# Substitutions in an antibody Fv designed against a histidine kinase

The target was a histidine kinase from the Rhizobium/Agrobacterium group, possibly a single domain of it: MQSIHRPDGDPTLDNAVEAIRPSFDDLVSLANVRVEAAAGPDMPEVFVALARRAESMGWTLDVAEEAIRKLAHELLGARGAFLD

The starting Fv comprised heavy-chain (HC) and light-chain (LC) variable domains: VH: QVQLVQSGAEVKKPGASVKVSCKASGYSFDIYAIHWVRQAPGQGLEWMGRIIPRYTTAKYAPRLQDRVTMTRDTSTSTVYMELSSLRSEDTAVYYCARLNLFVIDEDEDMDYWGQGTTVTVSS VL: DVVMTQSPLSLPVTLGQPASISCKSSQSLLNMLFITALNWFQQRPGQSPRRLIYKASNRASGVPDRFSGSGSGTDFTLKISRVEAEDVGVYYCMQAGQFPLTFGQGTRLEIK

Predicted complex (target, then binder):
Amino acid sequence: MQSIHRPDGDPTLDNAVEAIRPSFDDLVSLANVRVEAAAGPDMPEVFVALARRAESMGWTLDVAEEAIRKLAHELLGARGAFLD
Amino acid sequence: QVQLVQSGAEVKKPGASVKVSCKASGYSFDIYAIHWVRQAPGQGLEWMGRIIPRYTTAKYAPRLQDRVTMTRDTSTSTVYMELSSLRSEDTAVYYCARLNLFVIDEDEDMDYWGQGTTVTVSS
Amino acid sequence: DVVMTQSPLSLPVTLGQPASISCKSSQSLLNMLFITALNWFQQRPGQSPRRLIYKASNRASGVPDRFSGSGSGTDFTLKISRVEAEDVGVYYCMQAGQFPLTFGQGTRLEIK
Repeated sequence: MQSIHRPDGDPTLDNAVEAIRPSFDDLVSLANVRVEAAAGPDMPEVFVALARRAESMGWTLDVAEEAIRKLAHELLGARGAFLD
Repeated sequence: QVQLVQSGAEVKKPGASVKVSCKASGYSFDIYAIHWVRQAPGQGLEWMGRIIPRYTTAKYAPRLQDRVTMTRDTSTSTVYMELSSLRSEDTAVYYCARLNLFVIDEDEDMDYWGQGTTVTVSS
Repeated sequence: DVVMTQSPLSLPVTLGQPASISCKSSQSLLNMLFITALNWFQQRPGQSPRRLIYKASNRASGVPDRFSGSGSGTDFTLKISRVEAEDVGVYYCMQAGQFPLTFGQGTRLEIK
């Protein structure tokens, strides 16, 4: 799996999304995960682990989790089928 | 129930192309990766690549990336693997598979394989 | 690429006796999520492969409990506690720690 980049400027949600995207895509390719659940309130443990890995790289946990939800929403629909 | 059903056997000449189909049913087609694995007669398994249908972007084994293309048709829940510039060493059984390589809970520990498609490349 | 090396490549075994297959990877399979991405597959004659073991030591649903996996890092083992006639086939380890995904060469299990 590809590593998660450290924050390299403003630690915005959009920057976190792009930092996590390669690892998220690899995870979905390798695992039979419930992406629908990642977009909801009960994030699957594997995605929580990915968020904690992003946290260890310097992202806040809240921003990392929201980035993962955004990536899950993108996978489940055309861009914005279920955005908040 | 999840099923992967592949197209039938093919006989090709060197230099031709082959396109093998894999029709999926019983699950949400778009969001799960389909892997392609081939096996030459009497030989082991070789991973060729995978496609995630929603992204339309595939990842290929470097040995094959100049000759392999994976595509999908969402309306028929079908993925395709096309191998061009065929050689005799491409003679193999070609499998499509939905693989779960990180099982997180018991409900998702199943792997699903197509029945295999024999491709024979001969002069 | 991660090279997966199995031994033995041919494994004749007496019915009811144990069997053991080794798999070594050219680099650690522990990923950044602390998951060891090592799978074992069985291919019976004339059939598609089926998974026996995931994450080095977890038995897949429907797999008999005579199959077990162990190991970590680069050294892995598949064991069959008592070989039955239906266990004839080829066994492959497979790494999913990085792309491209790679299999071992296979171990052909036969009844003596």

The site included a helical stretch of the target from Phe24 to Leu30 and the loop that follows it, together with the N-terminus and helical patches around Val46 to Arg53 and Leu71 to Leu76. Residues were numbered sequentially along each chain, not by an antibody scheme. All structures and changes in binding came from computational prediction, and none was measured experimentally. Each mutant was built from and compared with the best design so far, termed the reference.

## HC Leu101Phe/LC Leu101Asp

Two leucines that lay against target Leu30 were replaced, by phenylalanine in HC and aspartate in LC. HC Leu101 also shared a backbone hydrogen bond with that residue. Binding was predicted to remain about the same, and the starting design stayed the reference. The Fv nevertheless adopted a different pose, in which neither new residue held a steady target contact, so the result said little about tolerance in the original arrangement.

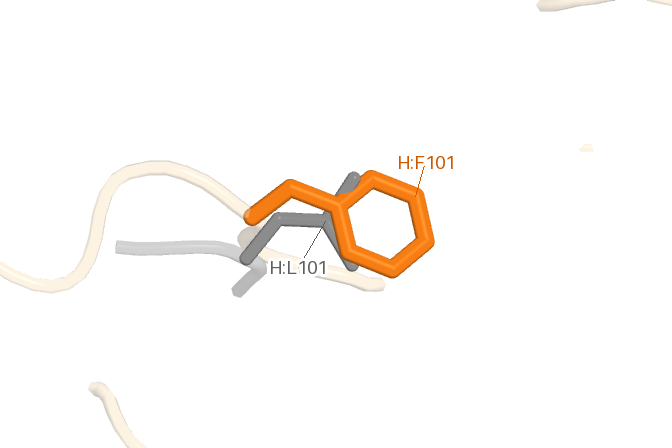
HC Leu101Phe, with the old binder laid onto the new pose (old side chain gray, new one orange; target residues, blue in other close-ups, were too distant to draw). Throughout, dashed lines are the polar contacts of just the one model drawn; the discussion ignores those that don't recur across predictions.

## HC Ala33Leu/Tyr55Arg

This mutant enlarged HC Ala33, which rested on target Ser29, and put arginine in place of HC Tyr55, which hydrogen-bonded to target Asp25 and touched Leu75. The pair was predicted to weaken binding and was not retained. No reliable pose emerged. Leucine may have been too bulky beside Ser29, but the two effects could not be separated.

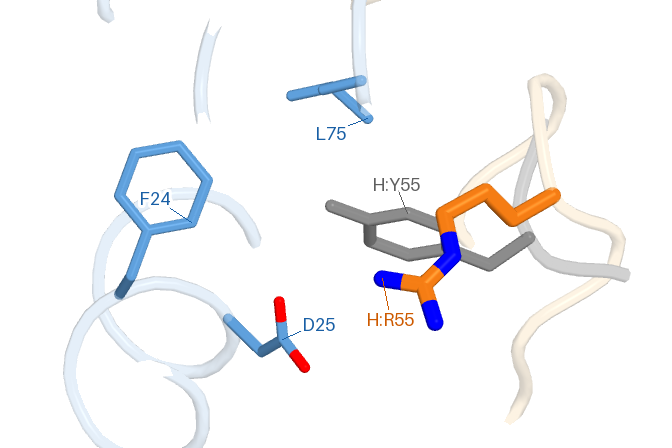
HC Tyr55Arg, with the mutant laid onto the earlier design's pose beside target Phe24, Asp25 and Leu75.

## HC Phe102Leu

Leucine replaced HC Phe102 of CDR-H3, which contacted target Met1, Leu27, Leu30 and Ala31. The substitution was expected to enhance affinity greatly, and the mutant became the reference. Leucine preserved the packing and an existing backbone hydrogen bond with Leu30, while LC Met32 gained a backbone hydrogen bond to target Arg53. The smaller side chain may have let the neighboring loops settle more comfortably, despite touching less of the target itself.

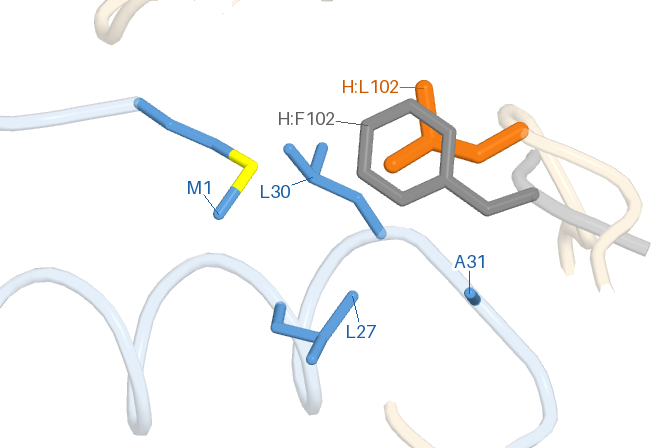
HC Phe102Leu with target Met1, Leu27, Leu30 and Ala31.

## HC Asp105Met

HC Asp105, a CDR-H3 residue near the like-charged target Glu45, was changed to methionine. The change was computed to be highly unfavorable and was discarded. Methionine found no lasting contact with the target. Removing an apparent repulsion might have been expected to help, so these contacts did not explain the loss.

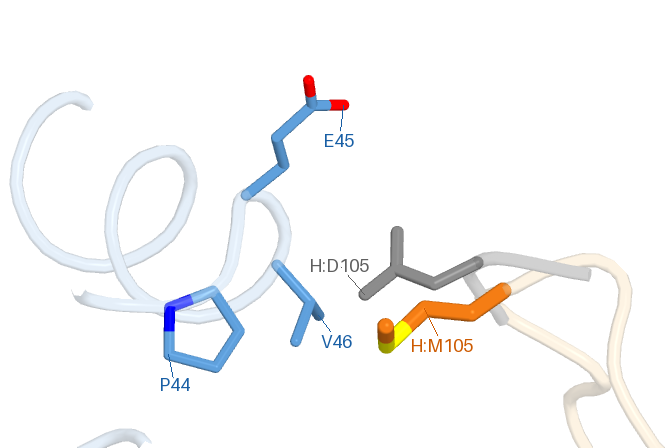
HC Asp105Met with target Pro44, Glu45 and Val46.

## LC Met32Phe/Gly97Thr

In CDR-L1, phenylalanine replaced LC Met32, which touched target Met1, Ile4, Ser23 and Arg53. In CDR-L3, threonine replaced LC Gly97, whose backbone hydrogen-bonded to that of target Met1. Together they were predicted to strengthen binding, and both were carried forward.

LC Thr97 kept the backbone bond, and LC Phe32 lay against target Met1, Ala49, Leu50 and Arg53. LC Leu33 exchanged target Met1 and Ala49 for Val46, HC Arg50 gained a salt bridge to target Asp26, and HC Ile52 reached target Asp25. The ring plausibly suited the largely nonpolar helical patch, although this mutant alone could not apportion the credit.

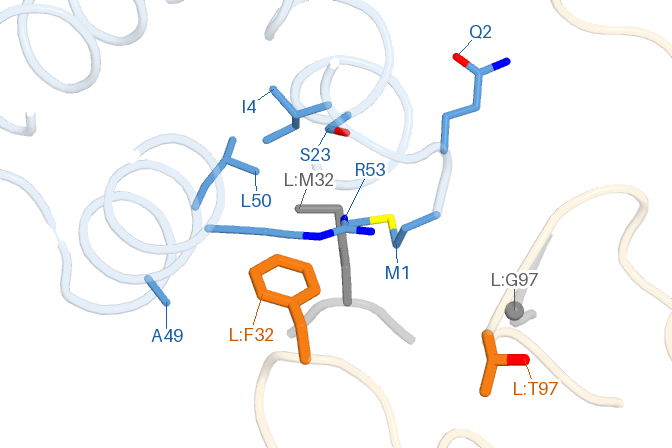
LC Met32Phe/Gly97Thr with target residues including Met1, Ala49, Leu50 and Arg53.

## HC Tyr55Arg/Leu102Ile

Arginine again replaced HC Tyr55, a partner of target Asp25 and Leu75, while isoleucine replaced HC Leu102, which contacted target Leu30 and Ala31. Affinity was expected to be essentially unchanged, so the reference stood. Isoleucine maintained the interactions with Leu30. Arginine formed a salt bridge with Asp25 but also approached target Arg21, so attraction and repulsion may have offset each other. Its tolerance here cast suspicion on HC Ala33Leu in the earlier pair, though the backgrounds differed.

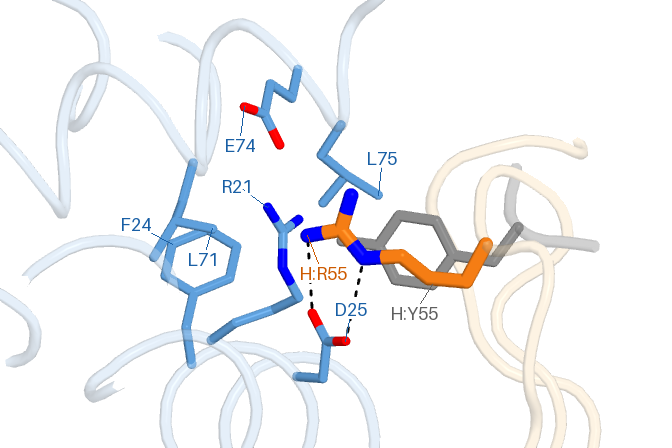
HC Tyr55Arg with target residues including Arg21, Asp25 and Leu75.

## HC Glu108Asp

HC Glu108 of CDR-H3, which only grazed target Asn32, was shortened to aspartate. The substitution was computed to be roughly neutral and was not adopted. Aspartate touched and hydrogen-bonded to Asn32, HC Asn100 gained contact with target Ala31, and HC Ile52 lost target Val28. The new hydrogen bond may have done little more than replace one to water.

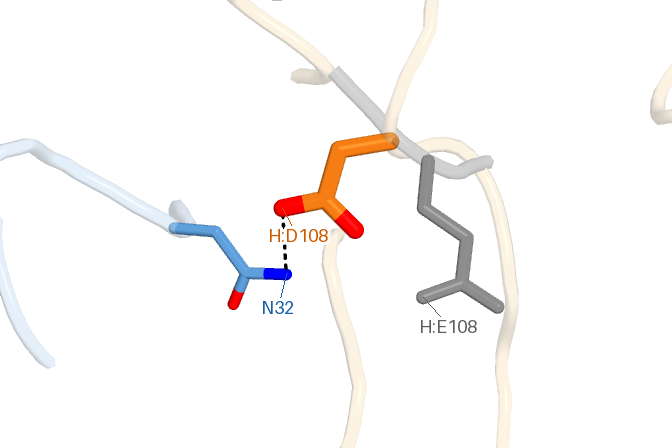
HC Glu108Asp with target Asn32.

## HC Leu101Met

Methionine was introduced at HC Leu101, whose only steady target contact in this reference was a backbone hydrogen bond to Leu30. This was predicted to impair binding severely, and leucine was kept. Methionine preserved the bond and added packing against Leu30, while HC Asn100 reached target Ala31. The contacts therefore offered no explanation.

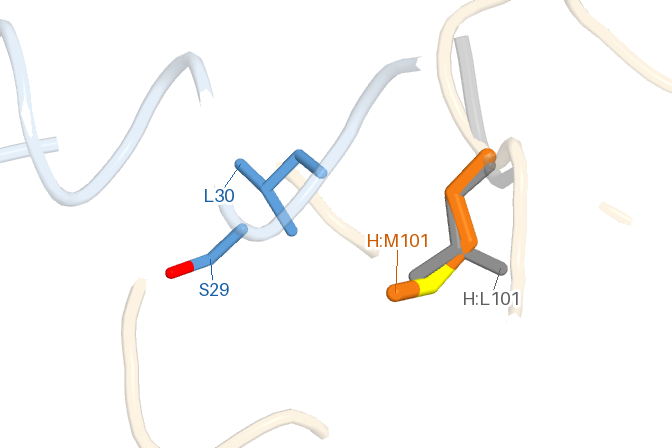
HC Leu101Met with target Ser29 and Leu30.

## LC Phe32Ile

LC Phe32, seated against target Met1, Ala49, Leu50 and Arg53, was exchanged for isoleucine. The exchange was expected to reduce affinity and was set aside. Isoleucine contacted target Met1 and Ile4 and made a backbone hydrogen bond to Arg53, much as methionine had. LC Leu33 picked up target Met1, Ala49 and Leu50, but HC Ile31, Arg50 and Ile52 lost their respective interactions with target Leu75, Asp26 and Asp25. Because LC Thr97 was still present, the comparison supported a contribution from the ring itself, perhaps in positioning both chains.

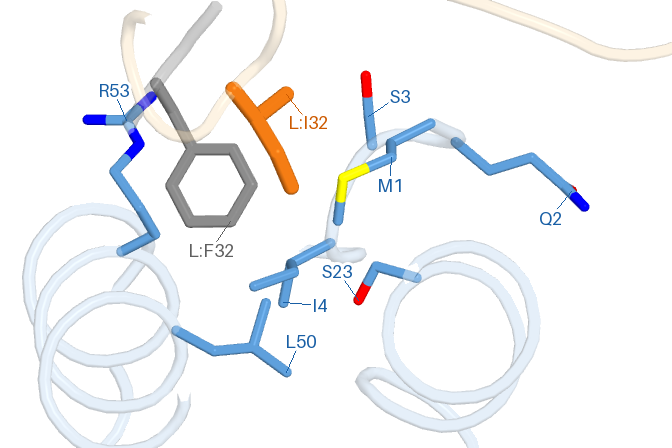
LC Phe32Ile with target residues including Met1, Ile4, Leu50 and Arg53.

## HC Arg54Gly

Glycine replaced HC Arg54 of CDR-H2, which leaned on target Leu75 and hydrogen-bonded to the backbone of Leu75 and Leu76. The substitution was predicted to weaken binding, leaving the reference in place. Glycine merely brushed target Leu75 and Ala78. HC Asp30 gained contact with target Arg79, whereas HC Ile52 lost target Ser29. Arginine probably helped by reaching backbone carbonyls at the end of the helix.

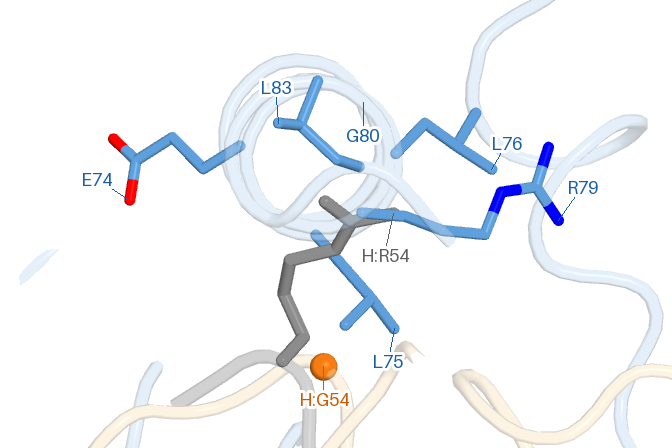
HC Arg54Gly with target residues including Leu75, Leu76 and Arg79.

## HC Ile52Leu

HC Ile52, which lay across target Asp25, Val28 and Ser29, was converted to its isomer leucine. The result was computed to be strongly unfavorable, and isoleucine was retained. Leucine kept Asp25 and Ser29 but lost Val28, and a hydrogen bond from HC Arg54 moved from the backbone of target Leu75 to that of Glu74. The fit against this helix seemed to depend on isoleucine's β-branched shape as well as its hydrophobicity.

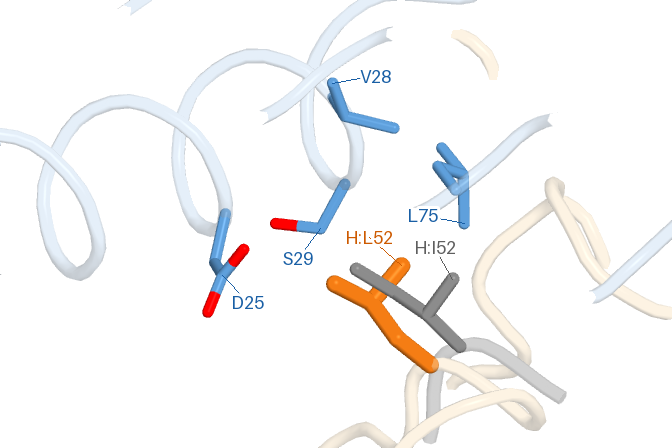
HC Ile52Leu with target Asp25, Val28, Ser29 and Leu75.

## HC Asn100Asp

Aspartate replaced HC Asn100 of CDR-H3, which touched target Asn32 and hydrogen-bonded to its backbone. The substitution was predicted to impair binding and was not carried forward. Aspartate kept both interactions, adding another hydrogen bond to Asn32 and contact with target Ala31. These gains did not account for the outcome, though partly burying a charge may have cost more than they returned.

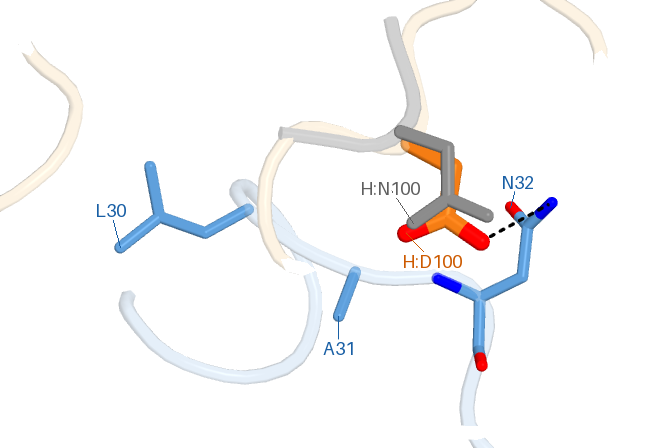
HC Asn100Asp with target Leu30, Ala31 and Asn32.

## HC Asp30Leu

HC Asp30 of CDR-H1, which had no persistent partner on the target, was changed to leucine. The change was predicted to improve binding, and this mutant became the reference. Leucine made only glancing contact with target Leu75, too little to explain the gain. Removal of a charge from the edge of a nonpolar patch was one possible cause.

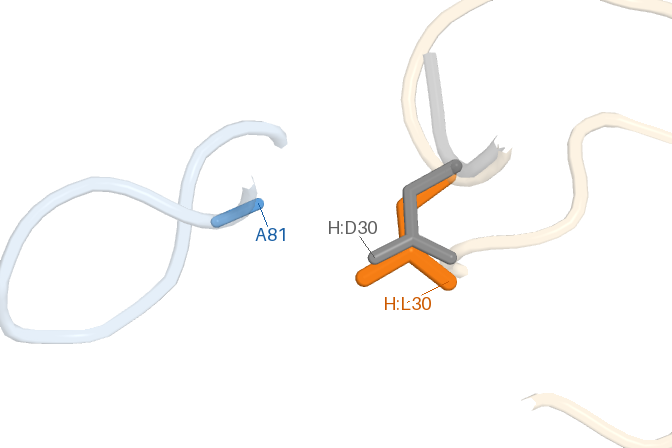
HC Asp30Leu with target Ala81.

## HC Leu99His

Histidine replaced HC Leu99, which sat at the start of CDR-H3 in marginal contact with target Ser29 and Leu30. It was expected to reduce affinity sharply and was rejected. The mutant could not be placed on the target with confidence. A polar ring may have disturbed the packing that supported the loop.

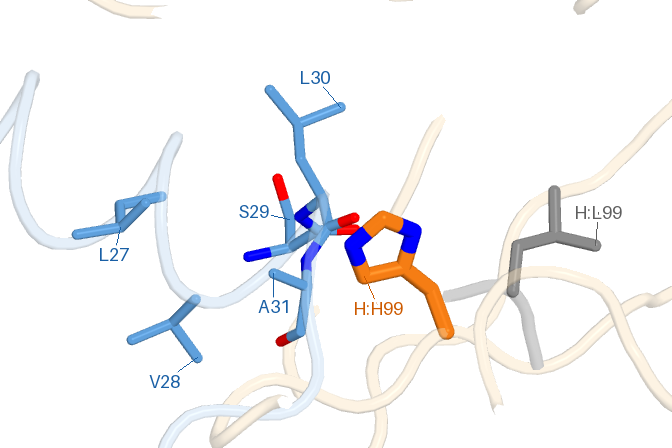
HC Leu99His, with the mutant laid onto the earlier design's pose beside target Leu27 to Ala31.

## HC Ile52His

HC Ile52, still in contact with target Asp25, Val28 and Ser29, was replaced by histidine. This was predicted to weaken binding greatly, and the reference was kept. Histidine held no steady contact, and the pose shifted. HC Ala33 and His35 lost their hold on target Ser29, and HC Ile31 left target Leu75, while HC Arg54 and Tyr55 engaged target Glu36 and Val35, respectively. As with leucine, a mismatch in shape was a likely cause, here compounded by polarity.

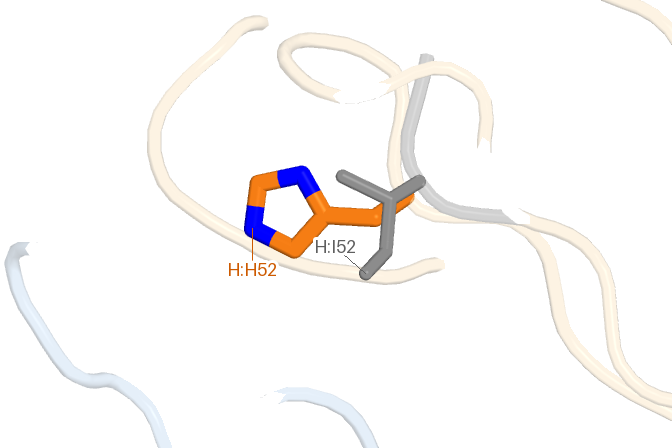
HC Ile52His, with the old binder laid onto the new pose and no target residue near enough to draw.

## The final design and the preferences of the site

The best design combined HC Asp30Leu/Phe102Leu with LC Met32Phe/Gly97Thr: VH: QVQLVQSGAEVKKPGASVKVSCKASGYSFLIYAIHWVRQAPGQGLEWMGRIIPRYTTAKYAPRLQDRVTMTRDTSTSTVYMELSSLRSEDTAVYYCARLNLLVIDEDEDMDYWGQGTTVTVSS VL: DVVMTQSPLSLPVTLGQPASISCKSSQSLLNFLFITALNWFQQRPGQSPRRLIYKASNRASGVPDRFSGSGSGTDFTLKISRVEAEDVGVYYCMQATQFPLTFGQGTRLEIK

It was predicted to bind far more strongly than the starting Fv, through a confidently modelled interface.

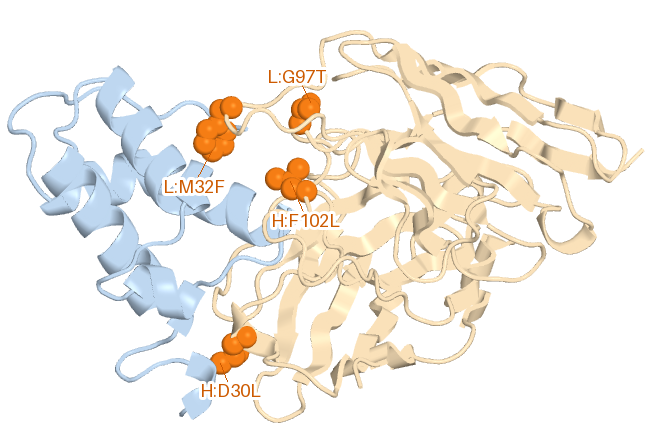
The final complex, with the target pale blue, the binder pale orange and side chains that differ from the start as orange spheres.

The predictions favored a close fit around target Asp25 to Asn32. This meant isoleucine at HC 52, probably a small residue at HC 33, leucine at HC 99, and leucines at HC 101 and 102, whose backbones bonded to target Leu30. Isoleucine also appeared tolerable at HC 102, and neutral asparagine was preferred at HC 100. LC Phe99 and Leu101 covered target Leu30, while HC Arg50 and Lys59 paired with target Asp26.

Around this core, the predictions favored an aromatic ring at LC 32, arginine at HC 54 and leucine over aspartate at HC 30. They also favored aspartate at HC 105, whose salt bridge to target Arg34 in the final model may explain the cost of replacing it. The changes to avoid were phenylalanine at HC 102, histidine at HC 52 or 99, a negative charge at HC 100, and even the conservative exchanges HC Ile52Leu and Leu101Met. Additional contacts alone were a poor guide to predicted affinity.